# Shaping a minibinder against a bacterial adhesin

The target, a bacterial adhesin or one domain of it: MTEGWEHVLSRHFNPEVNASQFTIGQAELRTLPQSAEVVSTPVTRTLESAQGIRYVREVDIGHPIGIDKFSGQPTSIMTVLTDKFGNLITTTPGFIK

The starting binder, 90 residues long: SRKEEERERKSILSKLNGISKLTRKIIRDFKSGKISKSDANRILKALASALDKALIEIINDGPDREELYRAYLRALRAIREFERLIKAHQ

A model of the two together, with the target as the first chain:
Amino acid sequence: MTEGWEHVLSRHFNPEVNASQFTIGQAELRTLPQSAEVVSTPVTRTLESAQGIRYVREVDIGHPIGIDKFSGQPTSIMTVLTDKFGNLITTTPGFIK
Amino acid sequence: SRKEEERERKSILSKLNGISKLTRKIIRDFKSGKISKSDANRILKALASALDKALIEIINDGPDREELYRAYLRALRAIREFERLIKAHQ
Repeated sequence: MTEGWEHVLSRHFNPEVNASQFTIGQAELRTLPQSAEVVSTPVTRTLESAQGIRYVREVDIGHPIGIDKFSGQPTSIMTVLTDKFGNLITTTPGFIK
Repeated sequence: SRKEEERERKSILSKLNGISKLTRKIIRDFKSGKISKSDANRILKALASALDKALIEIINDGPDREELYRAYLRALRAIREFERLIKAHQ
């Protein structure tokens, strides 16, 4: 399961891209999507997908983890999308509204 | 910047509309016998993959997620219709 991480790294650790940017290191980020903080957070909503339902969690990590591109402000909120098995689809700083 | 966000919105929307249009064209070709069940299934999987990547773009990067998600759902419905037609094919 590396396709989700390729997307995250190419967009959310790349200031040339117009996307929210993580401000924590990649090593720390890789521990988070399957951490107790994230997996214990209730699913906020689901999204339909041609390849199955995507489960959205909006998790307060408790310290700044990135810059939300829409507000321009630091955020402690991390949105995590997984499939039904818990595999990472994508993650981004901030809420997805 | 607002100009950058607008360009991204238009790019994503164009991709979604293109998937919808192509899916409808392929449905017509399949119904008329121009493509086989095997080829139709391969094309369906490619369209579904493209749509899944577009959803990720909407979530991570889209400046107007609600409008883009509605366009995404229109494309998804077309793909699901195609899937049903392929499964019904003898």

The site spans a target helix bearing His7, Arg11 and His12, strands bearing Leu47, Arg54, Leu81, Ile89 and Thr90, and nearby loops. The binder's helix 2 lies across it, flanked by helices 1 and 3. All structures and binding outcomes here are computed predictions, not measurements. Each mutant is made from, and compared with, the best design so far.

## Helix 2 and its neighbors

Binder Lys53 only grazes the target's Glu3. What does Lys53Ser do?

Result: Predicted binding is essentially unchanged. Serine makes no lasting contact, so the lysine probably contributes little.

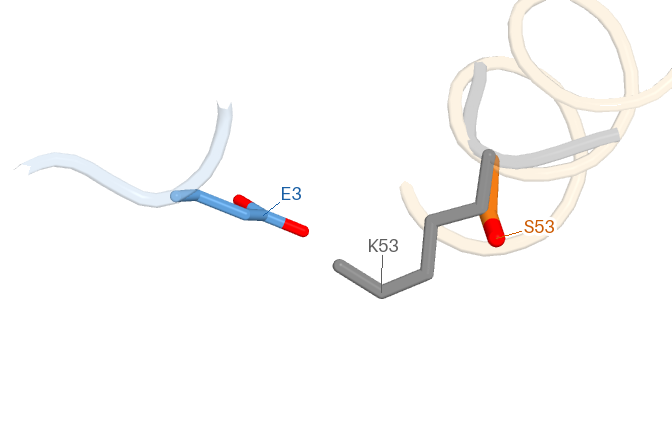
Lys53Ser near Glu3, with the old side chain gray, the new one orange and target residues blue. These views use one predicted model apiece and draw its polar contacts as dashes; the discussion ignores those that don't recur across predictions.

Binder Arg65, in a loop, rests on the target's Phe70 and Ile96, while binder Tyr69 rests on target Leu47. They hydrogen-bond to the target backbone at Ile96 and Glu48, respectively. How does Arg65Pro with Tyr69Leu fare?

Result: The pair reduces predicted binding. Proline lies against target Lys97 and leucine finds no partner. Neither side chain can hydrogen-bond, which may matter, but their effects cannot be separated.

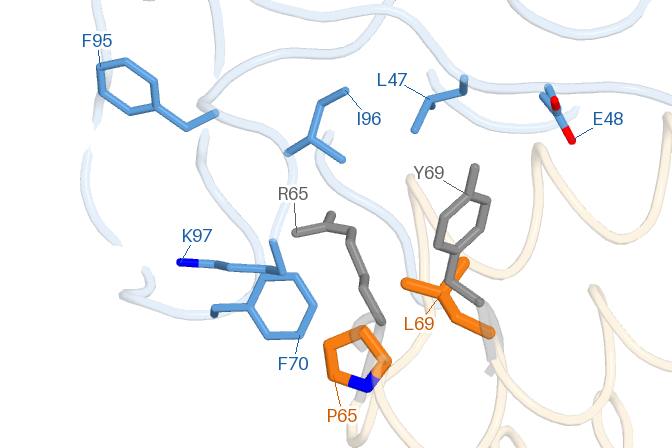
Arg65Pro and Tyr69Leu with target Leu47, Glu48, Phe70, Ile96 and Lys97.

Binder Asp52 hydrogen-bonds to the target's Ser49 and forms a salt bridge with its Arg54. What follows from Asp52Trp?

Result: Predicted binding is reduced. Tryptophan reaches target His7 and Ile89, but both original bonds vanish and binder Ile56 loses Ile89. A small carboxylate seems to suit this polar spot better.

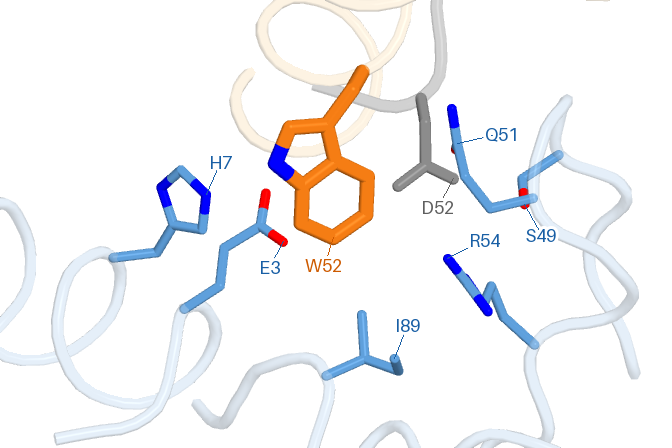
Asp52Trp among target His7, Ser49, Arg54 and Ile89.

Binder Lys53 skims target Glu3, and binder Leu73 leans on target Glu48. What about Lys53Arg with Leu73Gln?

Result: This mutant leaves predicted binding about the same. Arginine also just brushes Glu3, glutamine holds nothing, and binder Tyr69 loses its contacts. That stretch of helix 3 may carry little weight.

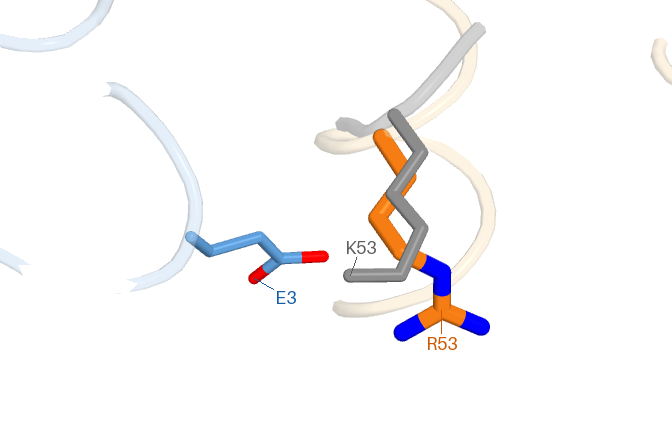
Lys53Arg beside target Glu3.

Binder Asp61 pairs with the target's Arg11 and makes a backbone hydrogen bond to its Lys69. How does Asp61Tyr compare?

Result: Predicted binding is reduced. The backbone bond survives, but uncharged tyrosine cannot keep the salt bridge, a likely cause. Binder Glu5 also releases target Asn18 and Lys69.

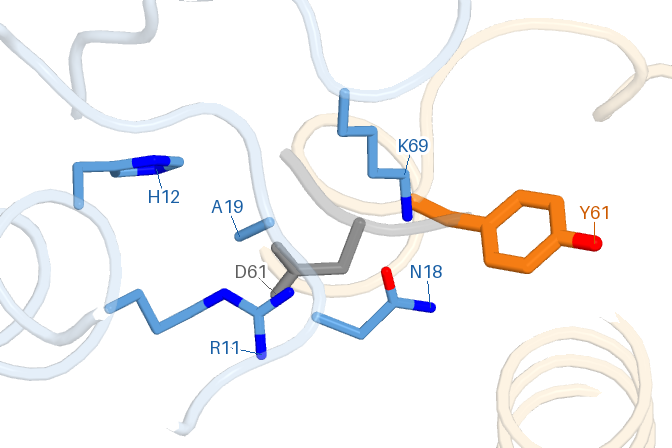
Asp61Tyr near target Arg11, Asn18 and Lys69.

## The histidine patch and the flanks

Binder Asn60 hydrogen-bonds to the target's His7, His12 and Thr90. What happens with Asn60Glu?

Result: Predicted binding is improved, and Glu60 is carried forward. It keeps those bonds and adds a salt bridge to target Arg11. A longer, negatively charged acceptor plausibly suits this cluster of hydrogen-bond donors.

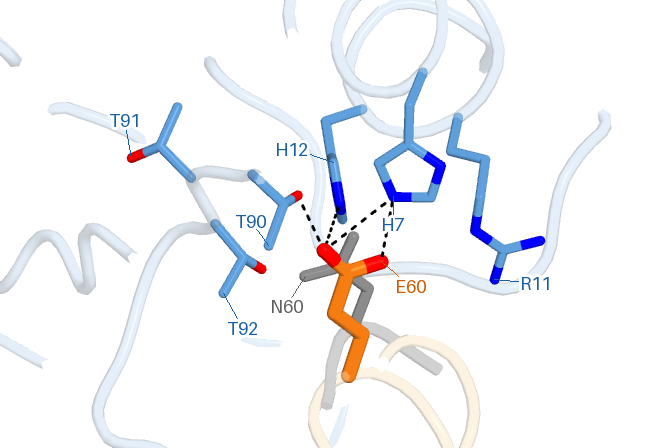
Asn60Glu among target His7, Arg11, His12 and Thr90.

Binder Ser49 makes only glancing contact with target Gln51. What does Ser49Lys bring?

Result: There is no real change in predicted binding, so serine stays. Lysine forms a salt bridge with target Glu3, but such pairs at an interface's edge often yield little, since water competes for both charges.

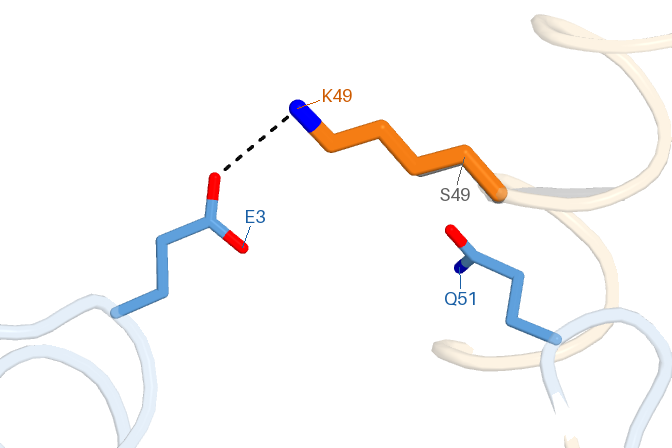
Ser49Lys with target Glu3 and Gln51.

Binder Tyr72, on helix 3, hydrogen-bonds to the backbone of target Glu48. How does Tyr72Arg fare?

Result: The change improves predicted binding and is kept. Arginine makes the same bond, while binder Asp52 settles against target Ser49, Ala50 and Gln51, and binder Glu60 loses its bridge to Arg11. The gain may come from this repositioning, as the arginine's own contact does not explain it.

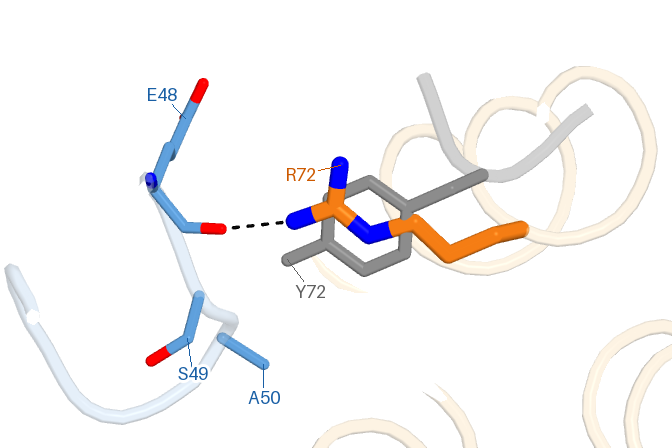
Tyr72Arg beside target Glu48, Ser49 and Ala50.

Binder Glu57 and Glu83 scarcely reach the target's Arg11 and Ala50, respectively. What comes of Glu57Ala with Glu83Leu?

Result: Predicted binding is reduced. Neither replacement holds the target, and binder Glu8 and Arg80 lose hydrogen bonds to target Asn18 and Ser49. Removing negative charge near Arg11 could matter, though neither change is tested alone.

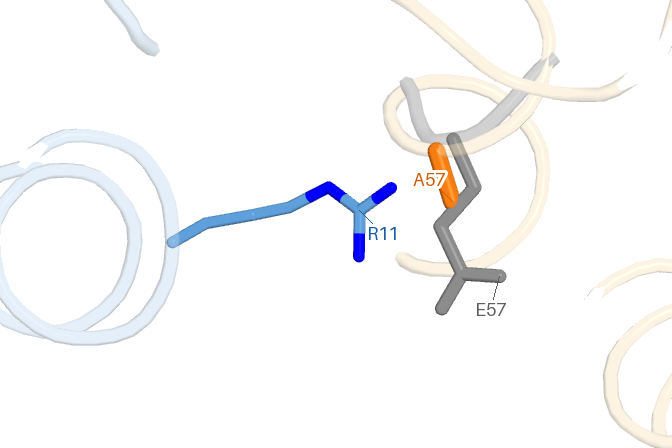
Glu57Ala near target Arg11.

## The face toward Glu3, His7 and the strands

Binder Lys53 now has no stable partner, and binder Ile56 sits against target His7, Ile89 and Thr90. What do Lys53Glu and Ile56Tyr do together?

Result: Predicted binding is improved, and both are retained. Glutamate hydrogen-bonds to His7. Tyrosine lies on target Leu81, Ile89 and Thr90 and hydrogen-bonds to target Arg54, while binder Glu57 gains a salt bridge to Arg11. A ring with a polar tip seems suited to a nonpolar patch bordered by arginine, but either change could drive the gain.

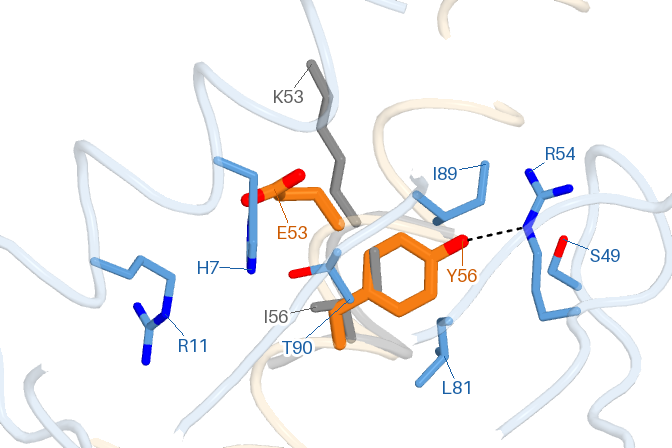
Ile56Tyr and Lys53Glu with target His7, Arg54, Leu81, Ile89 and Thr90.

Binder Ala48 touches target Ala50, binder Ser49 brushes target Gln51, and binder Ala54 contacts nothing on the target. What about Ala48Lys, Ser49Lys and Ala54Val combined?

Result: With predicted binding improved, this becomes the best design so far. Lys48 still touches Ala50, Lys49 lies along Gln51 and pairs with target Glu3, and Val54 has no target partner. Ser49Lys alone made no difference earlier, so its salt bridge is a doubtful explanation.

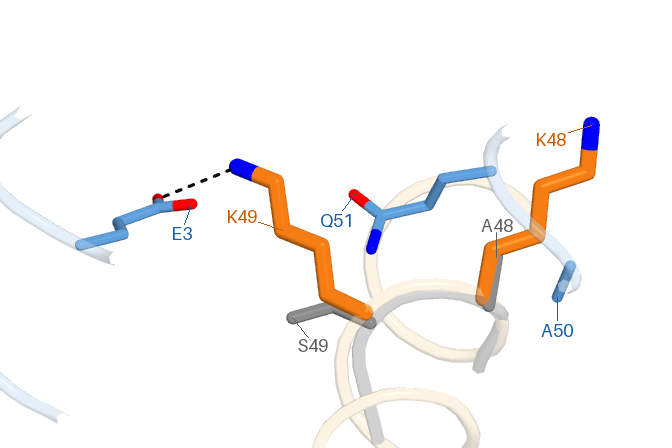
Ser49Lys and Ala48Lys near target Glu3, Ala50 and Gln51.

Binder Lys48 rests on target Ala50, and binder Glu60 hydrogen-bonds to target His7, His12 and Thr90. How does Lys48Thr with Glu60Leu compare?

Result: Predicted binding is reduced. Threonine keeps Ala50 and adds target Gln51, while leucine lies against target Thr92 and Ile96. The hydrogen bonds lost at position 60 are the likelier cause.

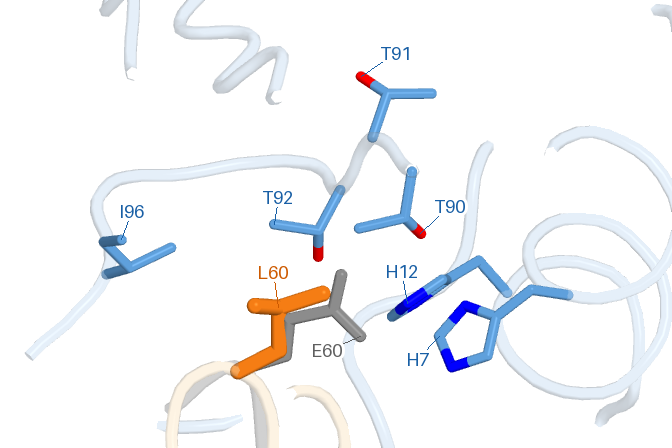
Glu60Leu with target His7, His12, Thr90, Thr92 and Ile96.

Binder Lys49 pairs with target Glu3, Glu53 bonds to target His7, and Tyr56 spans target Arg54, Leu81 and Ile89. What follows from Lys49Asp, Glu53Ser and Tyr56Ile?

Result: Predicted binding is sharply reduced. Aspartate hydrogen-bonds to target Gln51, serine loses His7, and isoleucine resumes its earlier packing without bonding to Arg54. Binder Glu57 also loses Arg11. These losses probably add up, and aspartate may repel Glu3.

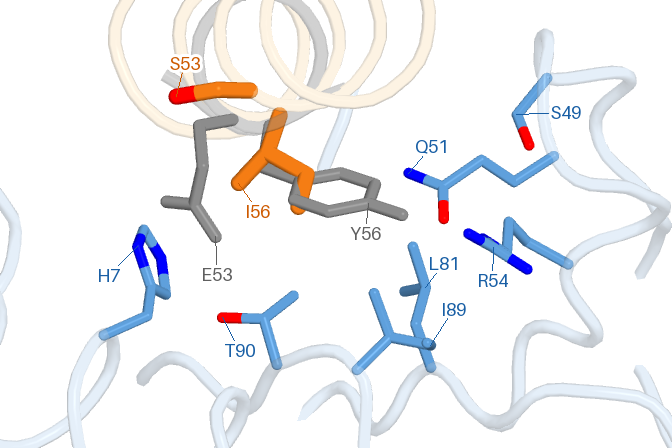
Tyr56Ile and Glu53Ser with target His7, Arg54, Leu81 and Ile89.

## Along helix 2

Binder Lys49 lies against the target's Glu3 and Gln51, forming a salt bridge with the former. What does Lys49His do?

Result: Predicted binding is about unchanged, and lysine stays. Histidine hardly reaches either residue, again suggesting that this bridge is dispensable.

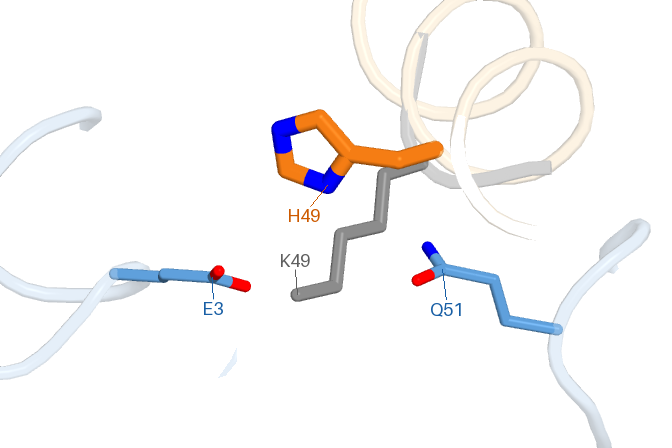
Lys49His near target Glu3 and Gln51.

Binder Glu60 bonds to target His7, His12 and Thr90 and touches target Thr92. How does Glu60Ile fare?

Result: This single change reduces predicted binding. Like leucine, isoleucine meets target Thr92 and Ile96 but offers no side-chain hydrogen bonds. Nonpolar packing apparently cannot replace that network.

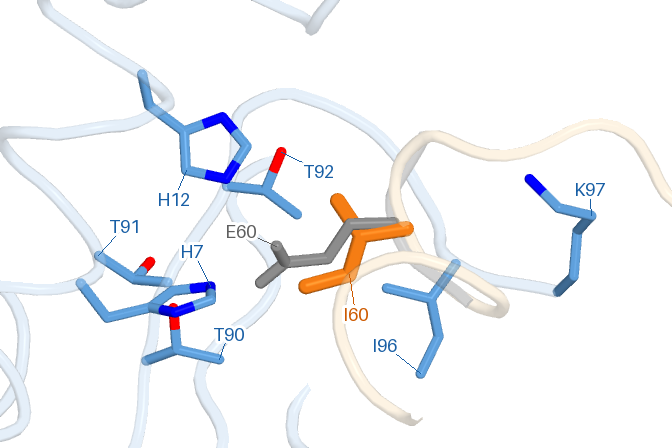
Glu60Ile with target His7, His12, Thr90, Thr92 and Ile96.

Next to Glu60 and its hydrogen bonds, binder Asp61 engages target Arg11, Ala19, Ser20 and Lys69. What happens with Glu60Asp and Asp61Pro?

Result: Predicted binding is greatly reduced. Asp60 pairs with Arg11 but misses both histidines and Thr90, perhaps because it is too short. Proline keeps the backbone bond to Lys69 and touches target Phe70, yet loses the other contacts and may distort the helix end. Either change could be responsible.

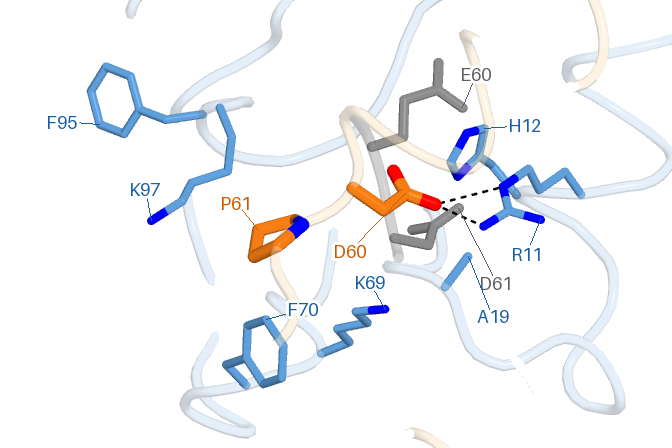
Glu60Asp and Asp61Pro with target Arg11, His12, Ala19, Lys69 and Phe70.

Binder Ile58 hydrogen-bonds through its backbone to target Lys97. What does Ile58Leu do?

Result: The swap leaves predicted binding much as it was, so isoleucine remains. The bond persists, presumably because it does not involve the side chain.

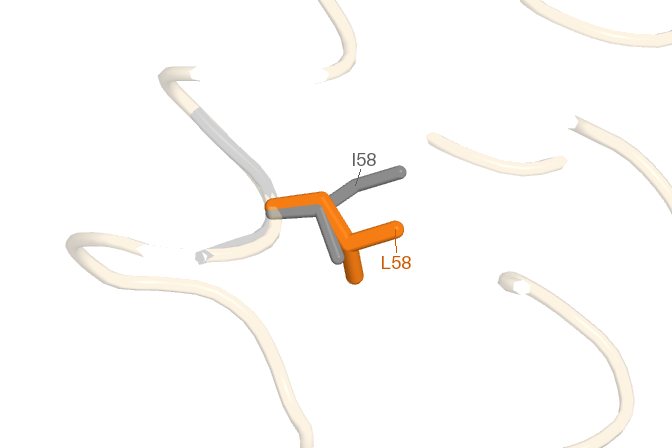
Ile58Leu, with no target residue near enough to be drawn.

## What this target wants

The best design overall carries Ala48Lys, Ser49Lys, Lys53Glu, Ala54Val, Ile56Tyr, Asn60Glu and Tyr72Arg. Its interface is confidently modelled, and its predicted binding is greatly improved over the start.

Its sequence: SRKEEERERKSILSKLNGISKLTRKIIRDFKSGKISKSDANRILKALKKALDEVLYEIIEDGPDREELYRARLRALRAIREFERLIKAHQ

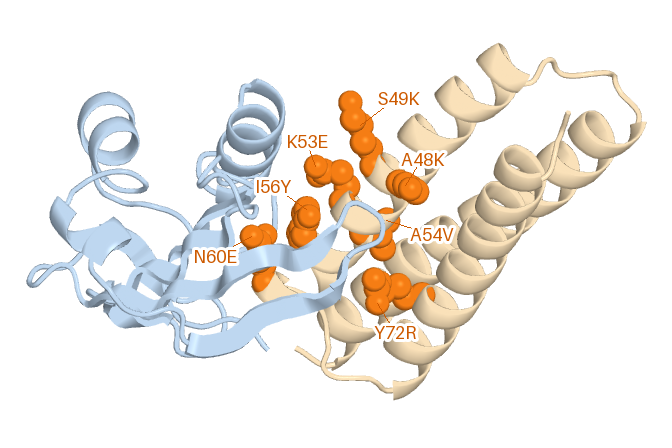
The final complex, with the target pale blue, the binder pale orange and side chains that differ from the start as orange spheres.

The predictions favor a largely acidic face on binder helix 2. Position 60 does best with glutamate, reaching the target's His7, His12 and Thr90. Aspartates suit binder positions 52 and 61, facing target Arg54 and Arg11. Glu53 toward target His7 and Tyr56 over target Leu81 and Ile89 are favored as a pair, and Glu57 toward Arg11 appears worth keeping. On helix 3, arginine is preferred to tyrosine at position 72.

Binder Lys48, Lys49 and Val54 help only as a tested group, and positions 49, 58 and 73 tolerate some variation. The predictions argue against aromatic rings at 52 or 61, nonpolar side chains at 60, the Asp60 and Pro61 combination, and replacing Arg65 and Tyr69 together with proline and leucine.